The target was zebrafish ALKBH5 (UniProt Q08BA6), an enzyme that demethylates N6-methyladenosine in RNA. The site comprised a strand and loop near the start of the chain, together with neighbouring helices, strands and loops.

Target sequence: ESEYEERRDAEARRVKSGIKQASIFTLEECARIEAKIDEVVAKADKGLYREHTVDRAPLRNKYFFGEGYTYGAQLEKRGPGQERLYSKGEVDDIPDWVHELVIDRLVTHGVIPEGFVNSAVINDYQPGGCIVSHVDPIHIFERPIVSVSFFSDSALCFGCKFLFKPIRVSEPVLHLPVRRGSVTVLSGYAADDITHCIRPQDIKERRAVIILRKTRADAPRLDS

The binder was a 123-residue nanobody, starting from: EVQLVESGGGLVKPGGSLRLSCAASGRTFQTYAAAWFRQAPGKEREFVSAIWGAGSTTYADSVKGRFTISRDNAKNSLYLQMNSLRAEDTAVYYCAADYWVLYGYLPEEYDYWGQGTLVTVSS

Co-folded model of the target and the binder:
């Protein structure tokens, strides 16, 4: 085998070492949570959330709860480590149903300790939507990064490069299925040392994800 | 702990059908990933199909379109409907389950295994 293939396989193994996945939520529980996600979407469409709770992009909307942070075009300064938490109160609190239907289940199943989560974001994708290659900001969030998939199955790709006009995505080091109702836990190499993305071809139907994180005690905030 | 017991194996002619069952006891496995594997004499254990708690499924290419995996949470059971059977489907079929399952097609991902049920496809 080529040296390229050996290095790629070695990296894939390192990525795998930082990933755990479990099928925690039943079909009935998914349906309940998905109905609540639709309520969030409807409330956002009526303009009933705080400004920094809702971030709209083509074929993907994001809804930040508990804590939100600057990224992309929102950054005041360019460069690594420039993401900042918004001031307290700039995003809506984590809804009670997220605690009751999602977070408490994860605590009961031993995925995260009680009291770990203070940030929840819902990403809602339409067919062909995507999220470019990124690392969840290490200076903002503790690990693990925990996510739960809803509506449809998709894939999380590691190590891709995005080109644009039209969107073209390089072959991933690892193509991880992310199945409706399953929980994906990222730590180690998978969370810190390689980018992840969702490719447009991996969103064939409406998909949502709830991402559950804890902000670092020393995470920088805009009002500093 | 989960105990798994397969049933429904037997002798069937090419083109025929069989339905395999796997009964789980000890704990419900509605949130487990569950799978069928098979092993023909002298061969490595081979993935057949898997199903996850919210109904996501995957199939080996060799059985896609012919086999259907399903589960019944009320009966704590896993099923494999096998249609258009071929001689090369002859094997011992095992059900398997585990909580932390990433891909589903790797036998080492599963801690809980049944004892197997023999399927023979022959004239």

Residues are numbered sequentially along each chain, not by an antibody scheme. All structures and binding effects here were computed rather than measured, so however reasonable they look, they remain predictions. Each round mutated the best design so far, called the reference, and was compared with it.

## Round 1: Val101→Tyr

Val101→Tyr in CDR3 was predicted to be neutral. Both residues made a backbone hydrogen bond with target Gln21, an interaction that needs no particular side chain. Tyrosine added packing on target Gln21 and Ala22, but contacts elsewhere were both gained and lost, which may have evened things out. Valine stayed.

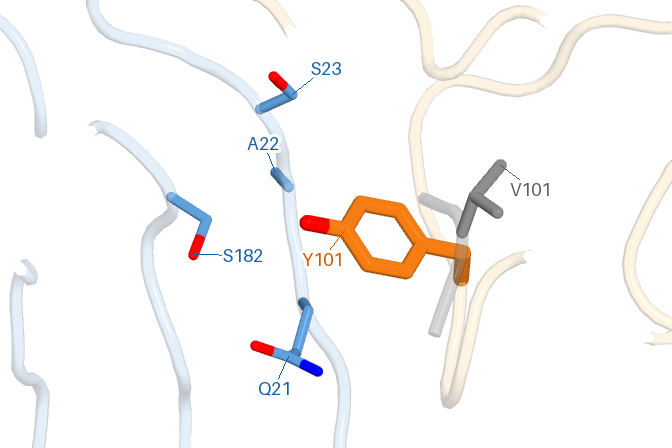
Val101→Tyr beside target Gln21, Ala22 and Ser23, with the old side chain gray, the new one orange and target residues blue. These views use one predicted model apiece and draw its polar contacts as dashes; the text counts only contacts that most of the models share.

## Round 2: Leu102→Phe

Leu102→Phe in CDR3 scored far below the reference. Leucine had rested against target Gln21 and Leu176, while its backbone hydrogen-bonded to Arg179. The variant could not be placed reliably, so it is only an inference that a rigid ring was too bulky here.

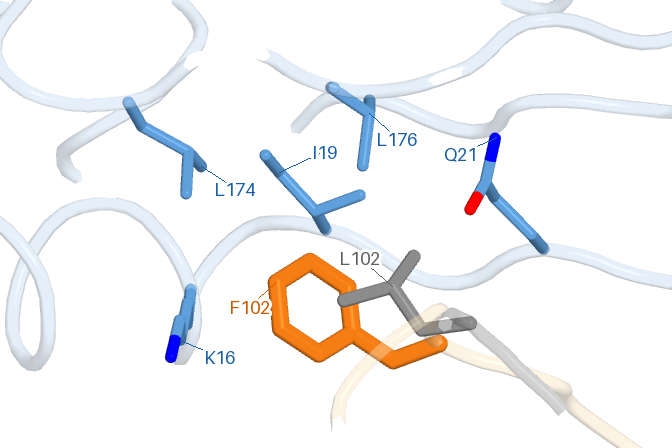
Leu102→Phe with target Ile19, Gln21, Leu174 and Leu176.

## Round 3: Leu102→Gln

At the same position, Leu102→Gln was predicted to be deleterious. Glutamine kept leucine's contacts and added a hydrogen bond to target Gln21. Backbone bonds also formed elsewhere, although the one between binder Val101 and target Gln21 disappeared. Burying a polar amide beside target Leu176 may have cost more than the new bonds repaid.

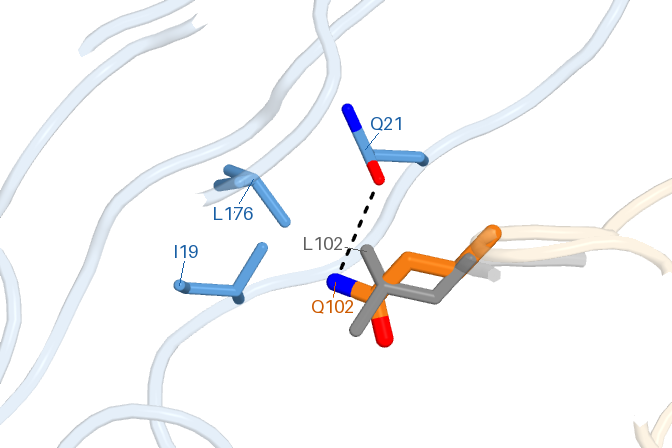
Leu102→Gln with target Ile19, Gln21 and Leu176.

## Round 4: Leu102→Met

Leu102→Met scored above the reference and was carried forward. Methionine preserved the packing on target Gln21 and Leu176 and also reached Ile19. Its flexible, unbranched, nonpolar chain probably fitted this largely hydrophobic patch without the bulk of phenylalanine or the polarity of glutamine.

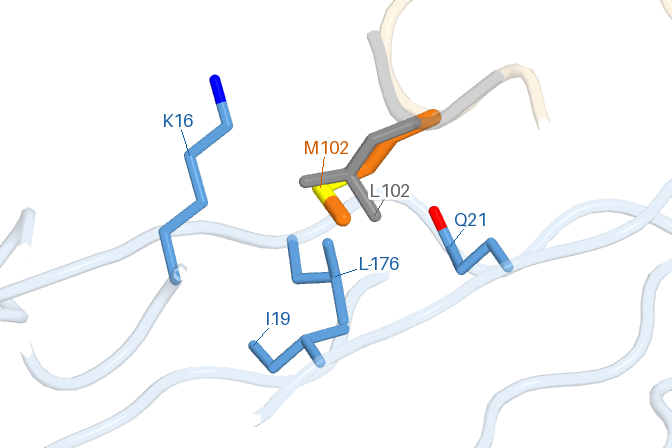
Leu102→Met with target Lys16, Ile19, Gln21 and Leu176.

## Round 5: Trp52→Met

In CDR2, Trp52→Met was predicted to be severely damaging. Tryptophan had lain against target Arg179, and no dependable binding pose emerged without it. A broad aromatic face suits arginine's flat, charged end, and methionine was probably a poor substitute for that surface.

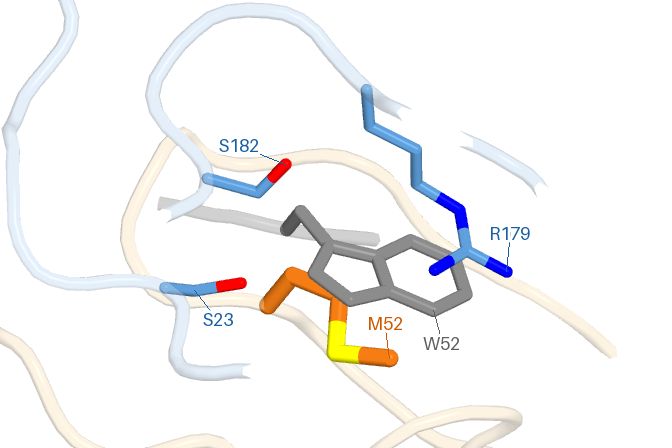
Trp52→Met with target Ser23, Arg179 and Ser182.

## Round 6: Thr58→Lys

The CDR2 mutation Thr58→Lys scored below the reference. Threonine had only grazed target Arg179. Lysine found no lasting partner, and binder Met102 lost its packing on target Gln21. Repulsion between the lysine and the nearby arginine is a plausible cause.

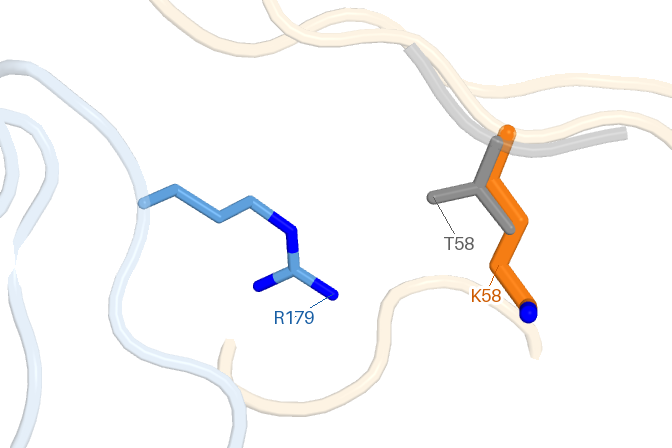
Thr58→Lys with target Arg179.

## Round 7: Tyr99→His

Tyr99→His in CDR3 was predicted to be beneficial, and it joined Met102 in the reference. Tyrosine had packed against target Ala22, Ile24 and His109. Histidine kept the His109 contact and a backbone pairing with target Ser23, and its side chain added a hydrogen bond to the Ser23 backbone. Elsewhere, binder Gly53 gained a backbone bond with target Leu27, and binder Trp100 reached target Val111. The smaller ring, with its hydrogen-bonding nitrogens, may have let the loops settle closer.

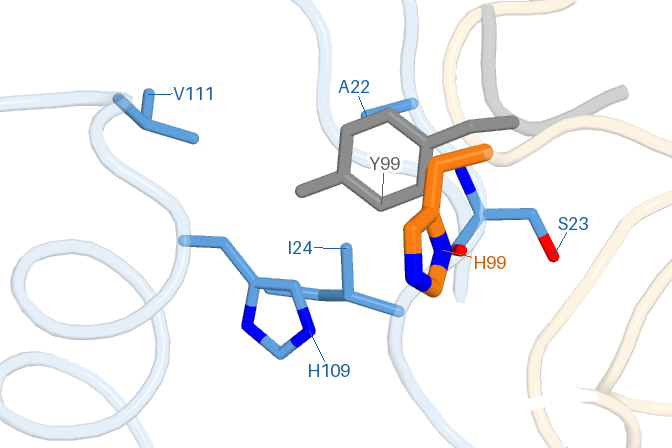
Tyr99→His with target Ala22, Ser23, Ile24, His109 and Val111.

## Round 8: Ala54→Ser and Tyr103→Glu

Together, Ala54→Ser in CDR2 and Tyr103→Glu in CDR3 scored far below the reference. Serine, like alanine, made only glancing contacts. Tyrosine had packed against target Lys16 and Pro177, whereas glutamate left them and formed a salt bridge with Arg179. The binder shifted, and its Trp52 came away from that arginine. Lost aromatic packing may have outweighed the new charge pair, but neither mutation was tested alone.

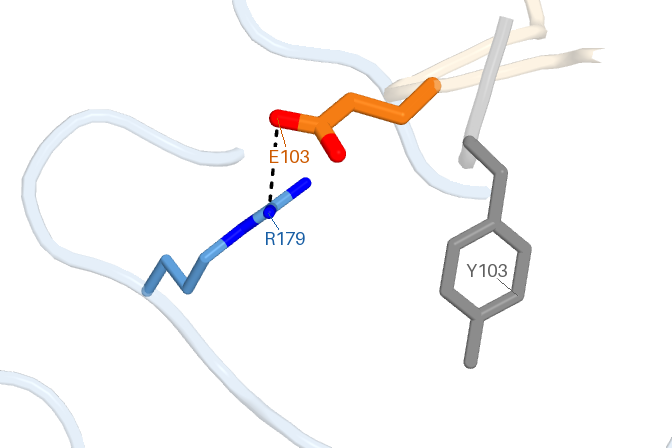
Tyr103→Glu with target Arg179, the old binder overlaid on the new pose.

## Round 9: Ala54→Asp and Trp100→Ile

Pairing Ala54→Asp with Trp100→Ile in CDR3 was predicted to be strongly deleterious. Alanine had brushed the target around Phe25 and Arg180, while tryptophan had spanned target Lys20, Gln21, Ala22 and Val111. The modelled complex was too uncertain to give new contacts. Removing the large ring, crowding a charge into position 54, or both could have been responsible.

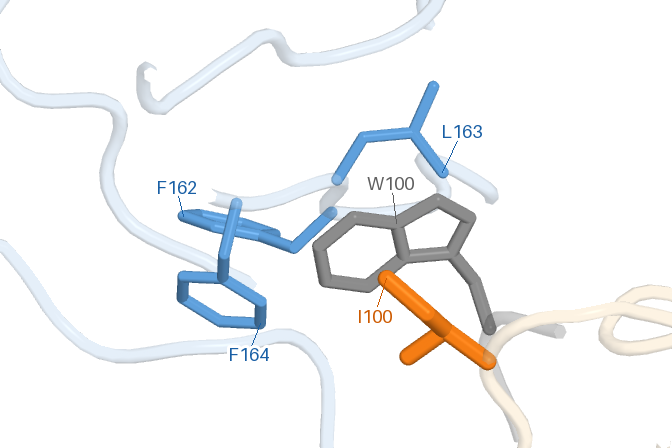
Trp100→Ile with target Phe162, Leu163 and Phe164, the old binder overlaid on the new pose.

## Round 10: Ala54→Ser and His99→Tyr

With Ala54→Ser and His99→Tyr, the design scored far below the reference. Serine hydrogen-bonded to the backbones of target Phe25 and Arg180, which alanine had only skimmed. Tyrosine regained its earlier packing but lacked histidine's side-chain bond to target Ser23, and binder Trp100 lost touch with target Val111. Round 7 suggests that the return to tyrosine contributed, although serine's share remained unclear.

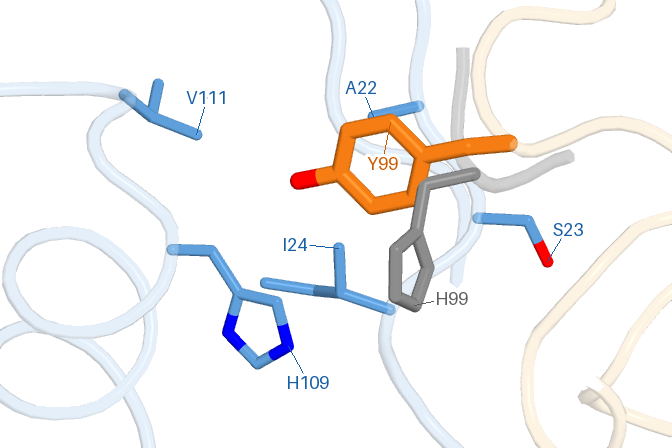
His99→Tyr with target Ala22, Ser23, Ile24, His109 and Val111.

## Round 11: Ala54→Gly and Tyr103→Phe

The combination of Ala54→Gly and Tyr103→Phe was predicted to be advantageous, and both entered the reference. Glycine replaced alanine's faint contacts with a backbone hydrogen bond to target Arg180. Phenylalanine retained tyrosine's contacts with target Lys16, Pro177 and Arg179 and added packing on Leu176. Glycine's backbone freedom may have eased the approach of CDR2, and a ring without a hydroxyl may have better suited the nonpolar patch. The gain could not be assigned to either alone.

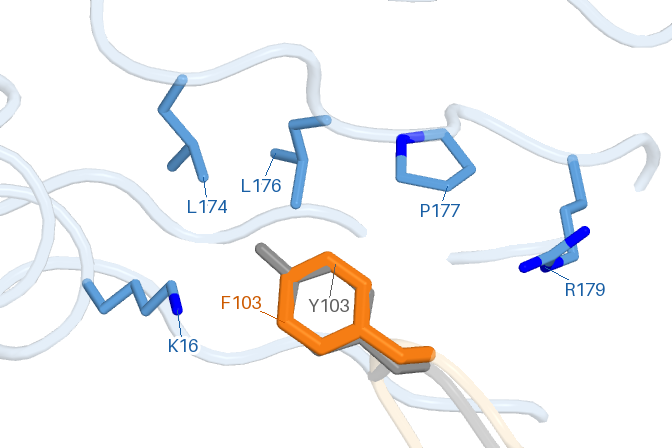
Tyr103→Phe with target Lys16, Leu176, Pro177 and Arg179.

## Round 12: Thr31→Tyr and His99→Phe

Thr31→Tyr in CDR1, made alongside His99→Phe, scored below the reference. Threonine had packed against target Ile24 and Phe25, with a backbone bond to Ser23. Tyrosine instead met target Thr26, Arg105 and His109, hydrogen-bonding to the arginine. Phenylalanine lay against target Ala22, Ile24 and His109 but made none of histidine's hydrogen bonds. Both positions thus gave up bonds to target Ser23, which may explain their joint result.

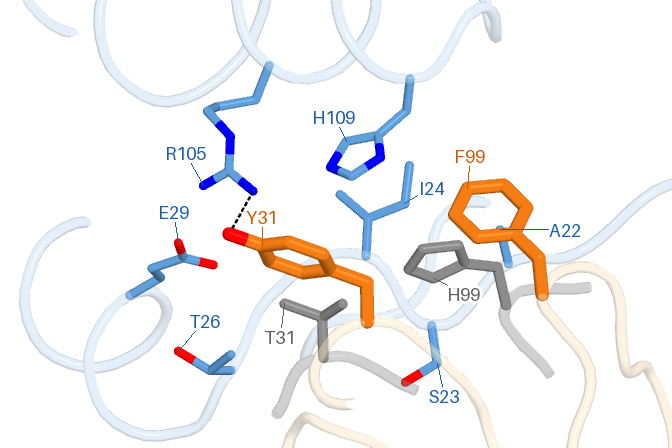
Thr31→Tyr and His99→Phe with target Ser23, Ile24, Thr26, Arg105 and His109.

## Round 13: Gln30→Leu

Gln30→Leu in CDR1 was predicted to be mildly deleterious. Both side chains made only marginal contact with target Thr26, so the contacts did not explain the small difference.

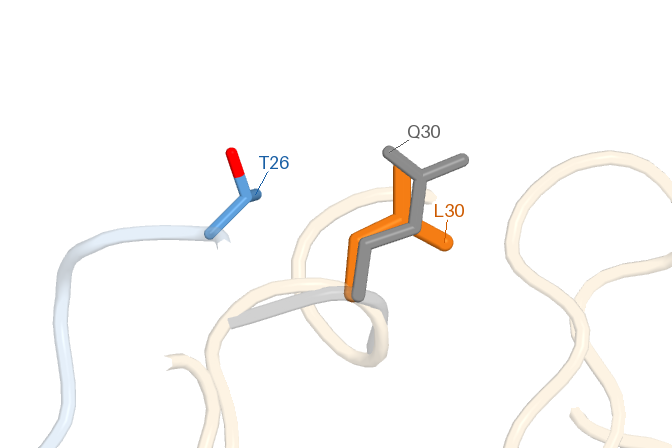
Gln30→Leu with target Thr26.

## Round 14: Val101→Tyr

Repeated on the current reference, Val101→Tyr scored far below it. Valine had still paired its backbone with target Gln21, whereas the tyrosine variant yielded no trustworthy pose. The same mutation had been neutral in round 1, so the intervening changes may have left CDR3 less able to accommodate a large ring.

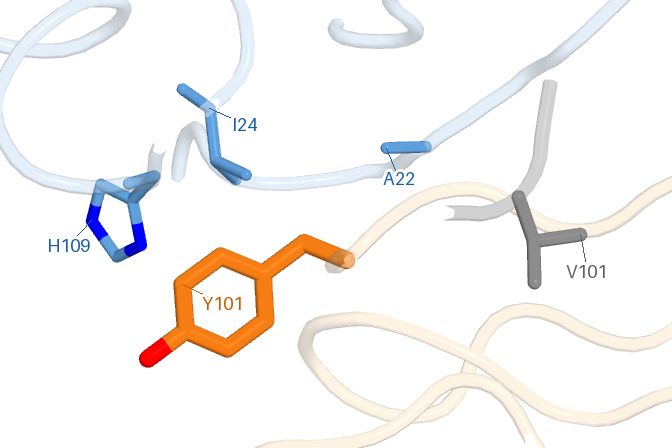
Val101→Tyr with target Ala22, Ile24 and His109, the old binder overlaid on the new pose.

## The design and its site

The best design was the reference from round 11, carrying Ala54→Gly, Tyr99→His, Leu102→Met and Tyr103→Phe. It scored far above the start, and its interface was predicted with confidence.

Final sequence: EVQLVESGGGLVKPGGSLRLSCAASGRTFQTYAAAWFRQAPGKEREFVSAIWGGGSTTYADSVKGRFTISRDNAKNSLYLQMNSLRAEDTAVYYCAADHWVMFGYLPEEYDYWGQGTLVTVSS

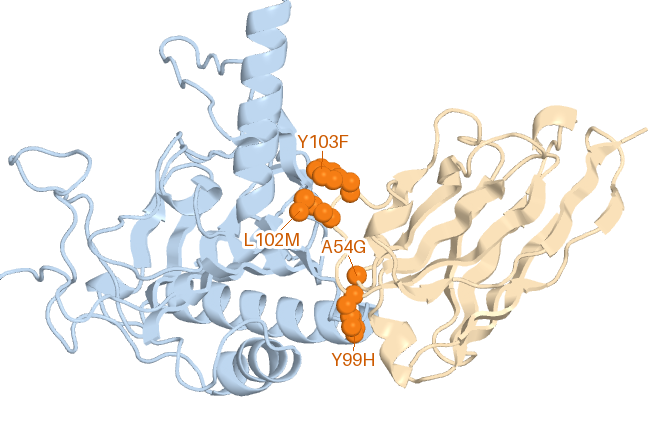
The whole final complex, with the target pale blue, the binder pale orange and side chains that differ from the start as orange spheres.

The predictions favored a binder that hydrogen-bonded along the target stretch from Gln21 to Leu27, using the backbones of its own Thr31, Gly53, His99 and Val101. At binder position 99, histidine was preferred to tyrosine, apparently because its side chain also engaged target Ser23.

Nonpolar packing flanked these bonds. Binder Trp100 covered target Lys20 to Ala22 and Val111, while a flexible methionine at 102 and an aromatic ring at 103 shared the patch around target Leu176. In CDR2, the favored arrangement had Trp52 against target Arg179, Ser56 bonded to target Asp153, and glycine at 54, whose benefit was seen only together with binder Phe103.

The predictions argued against phenylalanine or glutamine at binder position 102, methionine at 52, lysine at 58 and, once the other mutations were in place, tyrosine at 101. Removing the ring at 100 or 103 and enlarging residue 31 or 54 also fared poorly, though only paired mutations tested these. Variants that gained a hydrogen bond or salt bridge while giving up established packing or backbone bonds were generally not favored.